# Fitting a helical minibinder to the Xa21 surface

The starting design is a 75-residue minibinder that lays two helices across a largely helical face of the receptor kinase-like protein Xa21 from Jatropha curcas. All structures here are predicted, and every judgement about binding is computed from their interfaces rather than measured.

Target sequence: MSNLRIAEYGLGSKVSTKGDIYSYGILLLEMITRKRPTDDMFKEGLNLRKFVESALPNEVSEVADPILLQEGGQSNDRIMIECLISILEIGISCSAELPTDRMDISDAAIEHCLIRDKLKDI

Starting design: MSFKEILEAIKLLFSLLVKRDIKRGNKPSPHTRYLARRIKRTIKRTFKGDDDFDEEEFEEFDEFLDRLLRRLRRR

The predicted pose of the binder on its target:
């Protein structure tokens, strides 16, 4: 039903918002990993998205910027890890290859509300 | 569930990055300043067309990031 709407015709359109959610998804991945999408390690089929996706959910400490994991207490480390997983999963969902597979803005807002509450506990 | 919730989450995450990046008395790193610009540009582009976008909230967010970086540079 909604699959045939404005984006498929594209005429004089201001509906590139879904394309921009992709860039937001990549931004989230960059913030957490401290790696630019253009990092030299991303070659031969490896990109930032695949780098992160392969580590979720159990190996997030292997891809996250170490500074995000420093100086927390033991319980804060667990809360931080859960936040990082959630943020990275949002980033992965926003950056899906096909625009119709991407998380929309309203769903992103809901997820960020939950993350905000967890971040306040750190 | 709105644009404000996204901004609040990003403010908290960025504040944490800035705080831990300079915890040893250093200035915010060039990477952290670059991220601030990336965040502002990307959020505005992504959300400006959305019904929940609020220009005043975005400007307050923009100023918050700038103040955060300025305050931490003052030593």
């Amino acid at each position: 039903m909604s699959n045939l709407r404005i984006a498929e015709y594209g005429l004089g359109s201001k509906v590139s918002t879904k394309g921009d959610i992709y860039s937001y998804g990549i931004l989230l991945l960059e913030m957490i990993t401290r790696k630019r999408p253009t990092d030299d390690m991303f070659k031969e089929g490896l990109n930032l998205r695949k780098f992160v996706e392969s580590a979720l959910p159990n190996e997030v400490s292997e891809v996250a910027d170490p500074i995000l994991l420093q100086e927390g207490g033991q319980s804060n480390d667990r809360i931080m890890i859960e936040c990082l997983i959630s943020i990275l999963e949002i980033g992965i969902s926003c950056s899906a290859e096909l625009p119709t597979d991407r998380m929309d803005i309203s769903d992103a807002a809901i997820e960020h509300c939950l993350i905000r509450d967890k971040l306040k506990d750190i | 569930m709105s644009f404000k919730e996204i901004l609040e989450a990003i403010k908290l995450l960025f504040s944490l990055l800035v705080k831990r990046d300079i915890k040893r008395g250093n200035k915010p790193s060039p990477h952290t300043r670059y991220l601030a610009r990336r965040i502002k540009r990307t959020i505005k582009r992504t959300f400006k067309g959305d019904d929940d976008f609020d220009e005043e909230e975005f400007e307050e967010f923009d100023e918050f990031l700038d103040r955060l970086l300025r305050r931490l540079r003052r030593r």

On the binder's first helix, Glu5 and Glu8 form salt bridges with target Arg116, while Leu13 and Leu17 rest against target Met31. On the second, Tyr34 and Arg38 make polar contacts with target Glu30, and Thr42, Ile43, Thr46 and Phe47 gather around target Tyr24.

Each mutant carries substitutions in the binder and is compared with the parent sequence, the best design up to that point.

## Around target Ile67, Glu30 and Tyr24

Problem: What happens with Arg20→Lys and Arg38→Lys?

Solution: The mutant is a better predicted binder and becomes the parent sequence. Lys20, on the first helix, keeps arginine's contact with target Ile67 and adds Leu68. Lys38, on the second, retains both target Leu27 and the salt bridge to Glu30. Elsewhere, binder Asp21 and Ser29 gain polar contacts with target Arg34, and binder Arg24 reaches target Ile67. The gain may reflect this wider settling, but neither substitution can be credited alone.

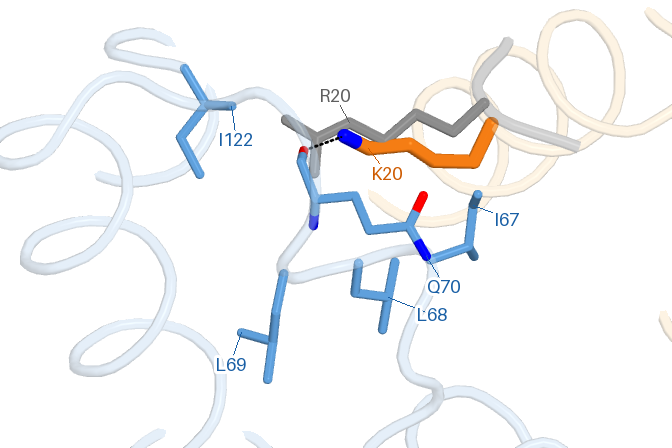
Arg20→Lys, with the old side chain gray, the new one orange, and target residues including Ile67 and Leu68 blue. Only one of the repeated predictions is pictured each time, with dashes for its possible hydrogen bonds; the discussion ignores those that don't recur across predictions.

Problem: How does the first helix take Asp21→Glu with Arg24→Asn?

Solution: The modelled interface is about the same, so the parent sequence stays. Glu21 preserves the salt bridge to target Arg34 and touches Ile67. Asn24 gives up target Ile67 and a salt bridge to Asp65, but hydrogen-bonds to Gln70 and removes a positive charge from beside Arg34. These changes plausibly cancel.

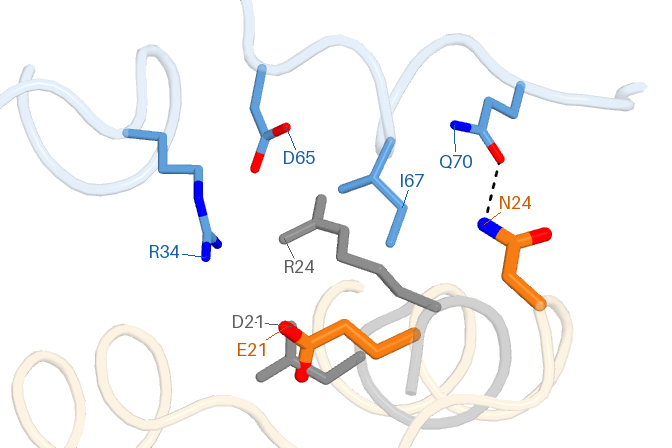
Arg24→Asn and Asp21→Glu beside target Arg34, Asp65, Ile67 and Gln70.

Problem: What does Thr46→Gln do near the end of the second helix?

Solution: The modelled interface deteriorates sharply, and threonine is kept. Thr46 hydrogen-bonds to the backbone of target Asp20 and lies against Ile21 and Tyr24. Glutamine bonds to the backbones of both Asp20 and Ile21 and reaches Ile105, but leaves Tyr24. Contact with that aromatic ring may be worth more here than the added hydrogen bonding.

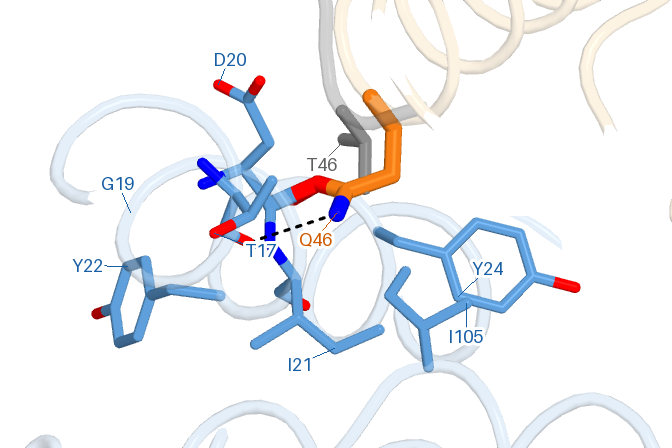
Thr46→Gln among target Asp20, Ile21, Tyr24 and Ile105.

Problem: What follows from Arg24→Met and Phe47→Leu?

Solution: This is a poorer predicted binder and is set aside. Met24 cannot form arginine's salt bridge to target Asp65 and only grazes Ile67. On the second helix, the smaller Leu47 holds target Ile105 but loses Tyr24. Other replacements of binder Arg24 are tolerated, so suspicion falls on the missing phenylalanine ring, though its effect is not isolated.

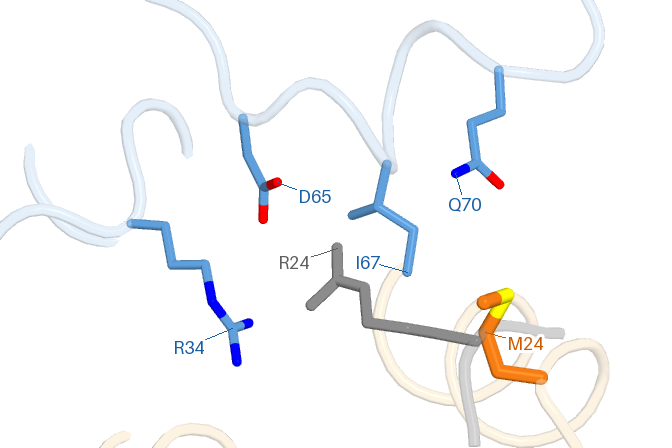
Arg24→Met near target Arg34, Asp65, Ile67 and Gln70.

## From target Met31 to the His112 helix

Problem: How do Leu17→Ile, Arg24→Ala and Asp50→Ser fare together?

Solution: Predicted binding holds level, and none is adopted. Ile17, on the first helix, keeps target Met31 but loses Leu68. Ala24 and the loop residue Ser50 make no lasting contact, whereas Asp50 touches target Ile105. Binder Ile10 meanwhile gains target Met31. The lost contacts appear either dispensable or compensated.

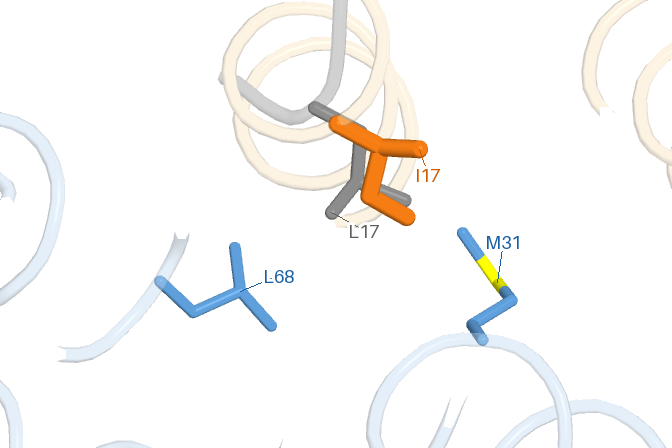
Leu17→Ile with target Met31 and Leu68.

Problem: What is the effect of Leu16→Arg, Lys23→Arg and Ile39→Gln?

Solution: The modelled interface is essentially unchanged, and the parent sequence stands. On the first helix, Leu16 only brushes the target, while the longer Arg16 lies against target Met80 and hydrogen-bonds to the backbone of Ile122. Arg23, however, loses lysine's salt bridge to target Glu71, perhaps offsetting this. On the second helix, Gln39 covers target Leu27 and Met31 as isoleucine does.

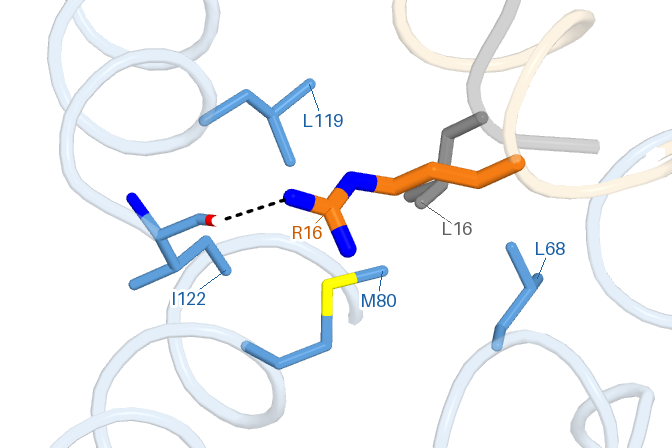
Leu16→Arg near target Leu68, Met80, Leu119 and Ile122.

Problem: What does Ala9→Phe do on the first helix?

Solution: The modelled interface improves, and Phe9 is carried forward. Alanine touches target His112 and Arg116, whereas the ring spans Ile87, His112 and Ile115. It probably buries hydrophobic surface that a methyl group cannot reach. Binder Ile6 also gains target Tyr24, while binder Leu13 releases Ile87. As the only substitution, Phe9 earns the credit.

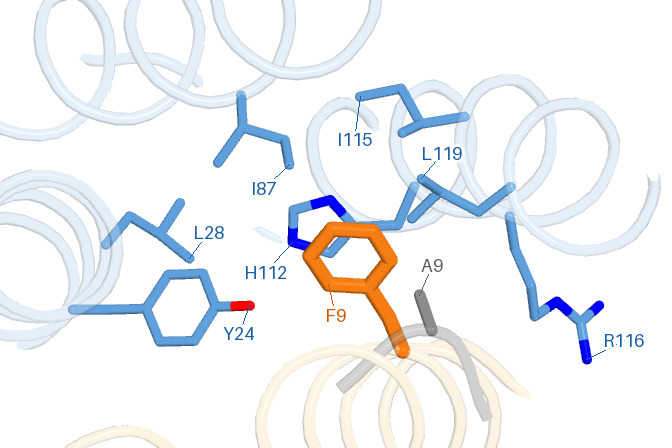
Ala9→Phe among target Ile87, His112, Ile115 and Arg116.

## The target's Arg34 loop and the binder's acidic loop

Problem: How does the second helix respond to His31→Trp and Lys38→Arg?

Solution: The mutant is neither a better nor a poorer predicted binder, so it is not kept. His31 touches target Arg34, and the broader tryptophan extends across Glu30, Lys35 and Arg36 as well. Arg38 maintains the salt bridge to target Glu30. Covering more of this charged surface brings no evident benefit in this pairing.

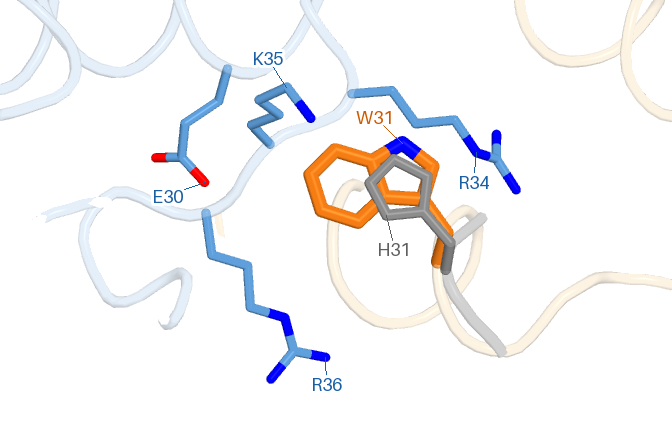
His31→Trp beside target Glu30, Arg34, Lys35 and Arg36.

Problem: Does Asp52→Asn, in the loop after the second helix, alter the prediction?

Solution: The modelled interface stays much as it is, and Asp52 remains. Neither side chain holds a steady contact with the target, which probably explains why removing the charge matters little.

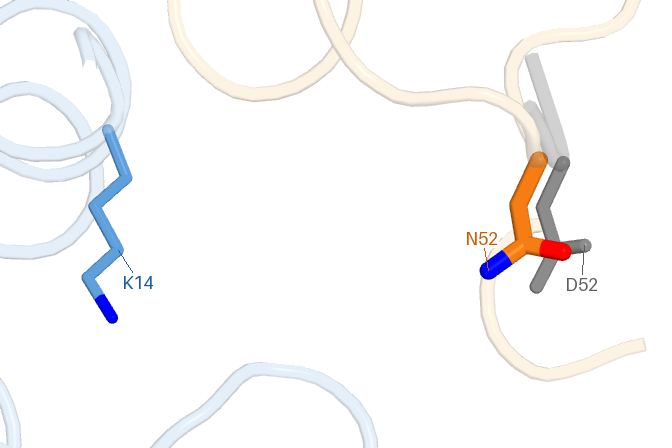
Asp52→Asn with target Lys14.

Problem: And what of the neighbouring substitution, Asp51→Asn?

Solution: Predicted binding is again comparable, leaving the parent sequence in place. This loop position also lacks a lasting target partner, whether it carries an acid or an amide.

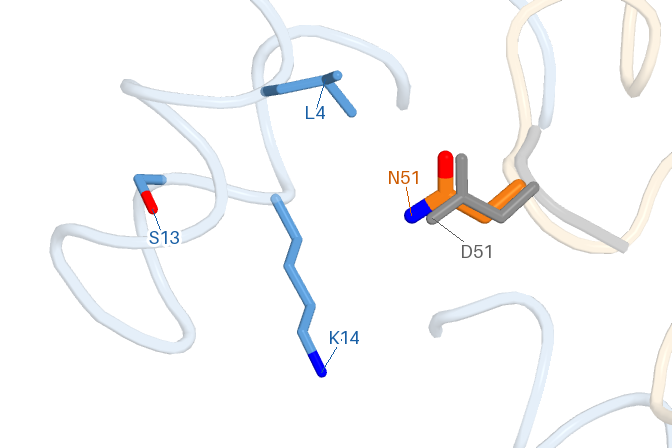
Asp51→Asn with target Leu4, Ser13 and Lys14.

## Both helices across the central face

Problem: What comes of Ser2→Asn, Leu17→Arg and Ile39→Pro?

Solution: The modelled interface deteriorates, and the mutant is dropped. Asn2 sits more closely against target Ser106 and Ala109 than serine does. Arg17 trades hydrophobic contact with target Met31 and Leu68 for a backbone hydrogen bond and a salt bridge to Asp65, approaching the like-charged Arg34. Pro39 loses target Met31, and binder Ile43 loses target Tyr24. Proline may distort the second helix, though the blame cannot be divided.

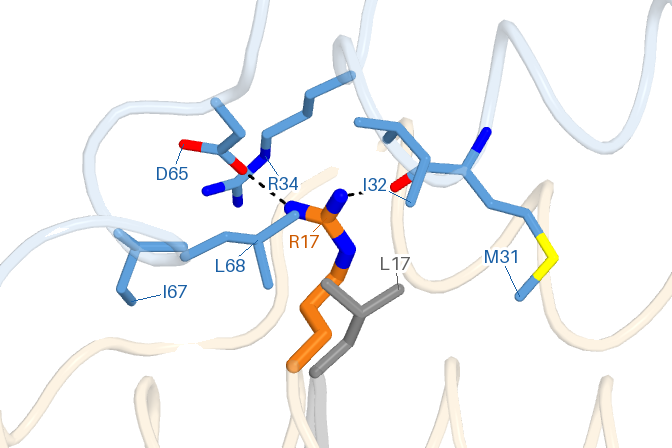
Leu17→Arg among target Met31, Arg34, Asp65 and Leu68.

Problem: What comes of Ile6→Thr, Asp21→Ser and His31→Trp?

Solution: A better predicted binder results, and all three enter the parent sequence. Thr6, on the first helix, keeps target Tyr24 but releases Ala108 and Ala109. Ser21, like aspartate, merely skims target Ile67, and Trp31 again spreads over the target's Arg34 loop. Binder Leu16, Lys38 and Thr42 gain target Met80, Leu27 and Tyr24 respectively, suggesting a subtly different seating. Since Trp31 also appears in an earlier neutral mutant, its broad contact is not enough to explain the gain.

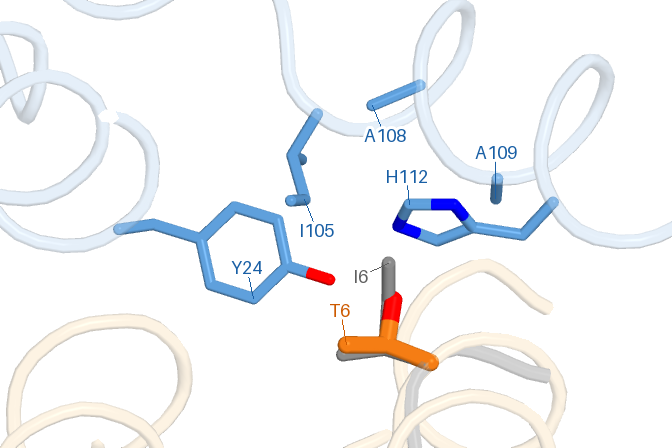
Ile6→Thr near target Tyr24, Ile105, Ala108 and Ala109.

## Along target Arg116 and Glu30

Problem: Where do Leu12→Ala and Lys38→Arg leave the design?

Solution: The modelled interface is on a par with that of the parent sequence, which is retained. Shortening Leu12 on the first helix leaves only faint contact with target Arg116 and Leu119. Arg38 keeps the salt bridge to target Glu30 and adds hydrogen bonding to Ser23. The effects may balance, or both may be small.

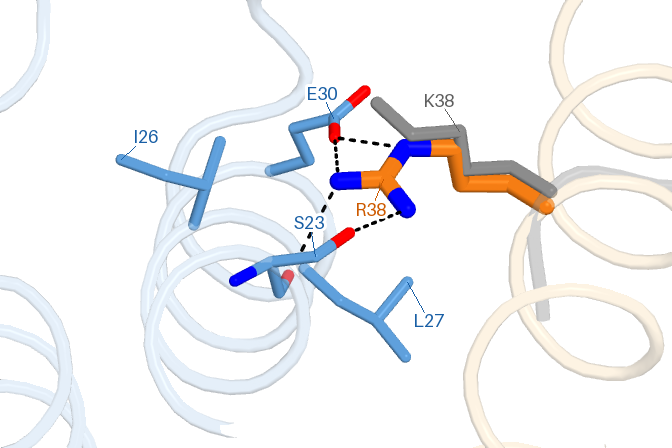
Lys38→Arg beside target Ser23, Ile26, Leu27 and Glu30.

Problem: What about Leu12→Tyr, Tyr34→Leu and Arg45→Leu?

Solution: Predicted binding hardly moves, and nothing is carried forward. Tyr12 keeps target Arg116 and Leu119 and adds Lys120. On the second helix, Leu34 loses tyrosine's hydrogen bond to target Glu30, although binder Leu35 and Lys38 close in on that residue. Position 45 scarcely reaches target Asp20 either way. The tyrosine's hydrogen bond seems replaceable in this setting.

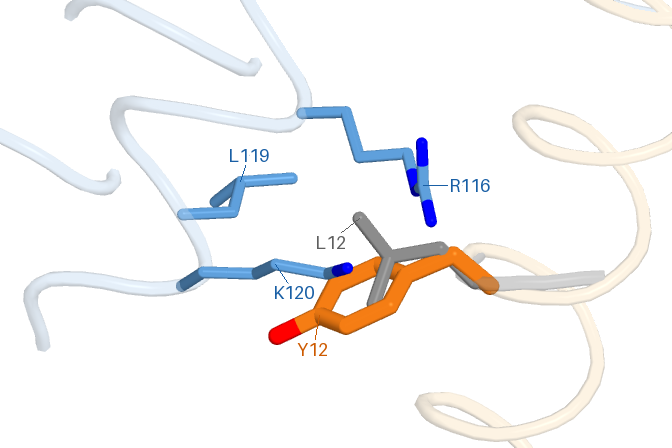
Leu12→Tyr with target Arg116, Leu119 and Lys120.

Problem: How does the design fare with Ser2→Asp, Glu8→Gln and Ile10→Lys?

Solution: It is a far poorer predicted binder, and the parent sequence stays. Asp2 shifts from target Ile105 to Ser106 and Ala109, and Gln8 still touches target Arg116. Lys10 contacts target Tyr24 and Met31 as isoleucine does, but brings a charge to that hydrophobic patch. Binder Phe14 loses target Met31, and binder Ile43 loses target Tyr24. The lysine is a plausible cause, although it is not tested alone.

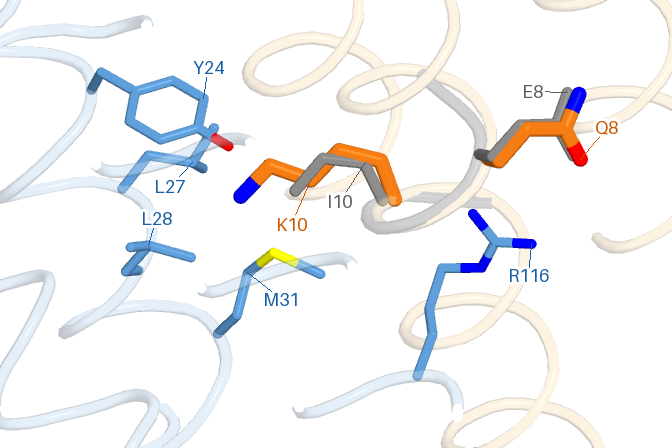
Ile10→Lys and Glu8→Gln with target Tyr24, Leu27, Met31 and Arg116.

Problem: What results from Phe9→Ala, Tyr34→Arg and Leu35→Ile?

Solution: The modelled interface deteriorates greatly, so all three are discarded. Ala9 no longer reaches target Ile87 or Ile115. The binder's new Arg34 loses the hydrogen bond to target Glu30 and sits by the positive Arg36, while Ile35 moves from target Met31 to Glu30. Renewed salt bridges from binder Glu5 and Glu8 to target Arg116 do not rescue the mutant. Removing the ring probably contributes, and charge repulsion may add to the cost.

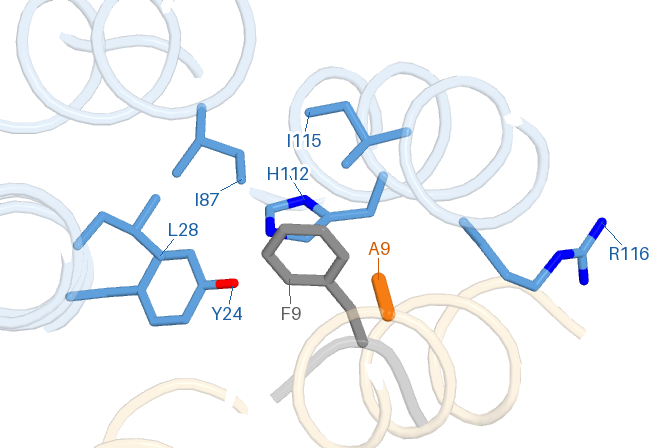
Phe9→Ala among target Ile87, His112, Ile115 and Arg116.

## The edges at target Asp20 and Ile67

Problem: What does Thr46→Gln do in the present parent sequence?

Solution: This time predicted binding is about the same, and threonine stays. Glutamine exchanges a backbone hydrogen bond to target Asp20 for one to Ile21 and keeps Ile105. Here Thr46 has no contact with target Tyr24 to lose, which may explain why the same substitution is so costly in the earlier setting.

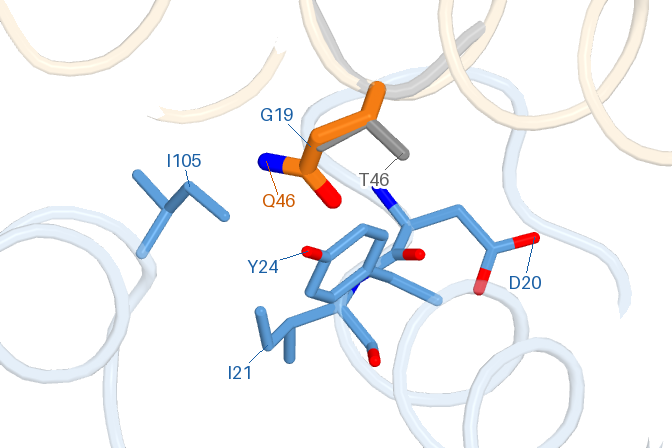
Thr46→Gln near target Asp20, Ile21, Tyr24 and Ile105.

Problem: What happens with Lys20→Arg and Arg45→Lys?

Solution: The modelled interface shows no real change, and neither is adopted. Arg20 keeps target Ile67, reaches Glu71 and hydrogen-bonds to the backbones of Ile67 and Leu68, while Lys45 remains at the fringe of target Asp20. Binder Phe14 and Leu16 lose target Met31 and Met80 respectively, possibly offsetting the new bonds.

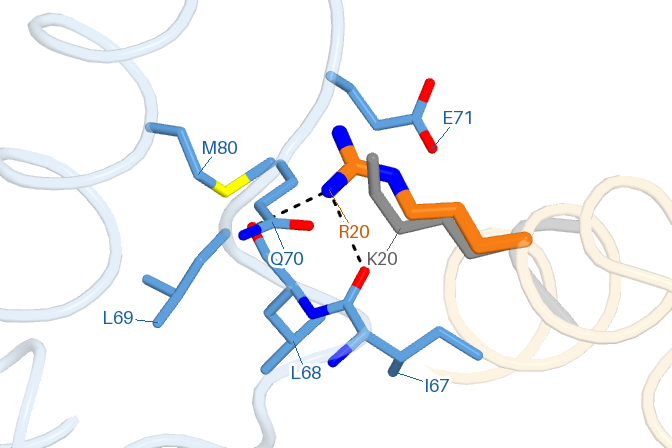
Lys20→Arg beside target Ile67, Leu68, Glu71 and Met80.

## The whole interface

The best design carries Ile6→Thr, Ala9→Phe, Arg20→Lys, Asp21→Ser, His31→Trp and Arg38→Lys. It is a far better predicted binder than the start, and its interface is modelled with confidence.

Final design: MSFKETLEFIKLLFSLLVKKSIKRGNKPSPWTRYLARKIKRTIKRTFKGDDDFDEEEFEEFDEFLDRLLRRLRRR

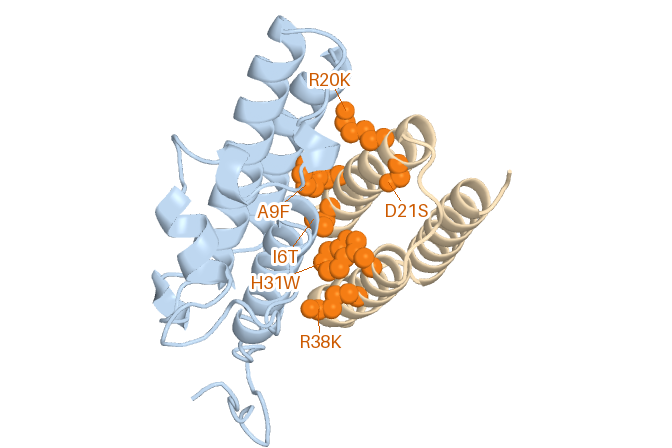
The final complex, with the target pale blue, the binder pale orange and side chains that differ from the start as orange spheres.

The predictions favor a hydrophobic centre with adaptable edges. The clearest preference is for phenylalanine at binder position 9, against target Ile87, His112 and Ile115. Binder Ile10, Leu13, Phe14, Leu35, Ile39 and Ile43, together with Thr6 and Thr42, cover the patch formed by target Tyr24, Leu27 and Met31. Uncharged side chains appear to suit it, with glutamine tolerated at 39. Binder Thr46 and Phe47, beside target Ile105, are the safer choices at their positions.

Around this centre, either lysine or arginine serves at binder position 38, pairing with target Glu30, and at position 20, alongside target Ile67. Binder Thr6, Ser21 and Trp31 are favored as a set, while positions 12, 45 and 50 to 52 tolerate the changes tried.

The choices to avoid, inferred from mutants with several substitutions, are a charge at binder position 10, proline within the second helix, and arginine at 17 or 34 near the target's positive loop. Above all, the predictions favor keeping target Tyr24, Met31 and Ile87 covered over trading that coverage for extra hydrogen bonds or salt bridges.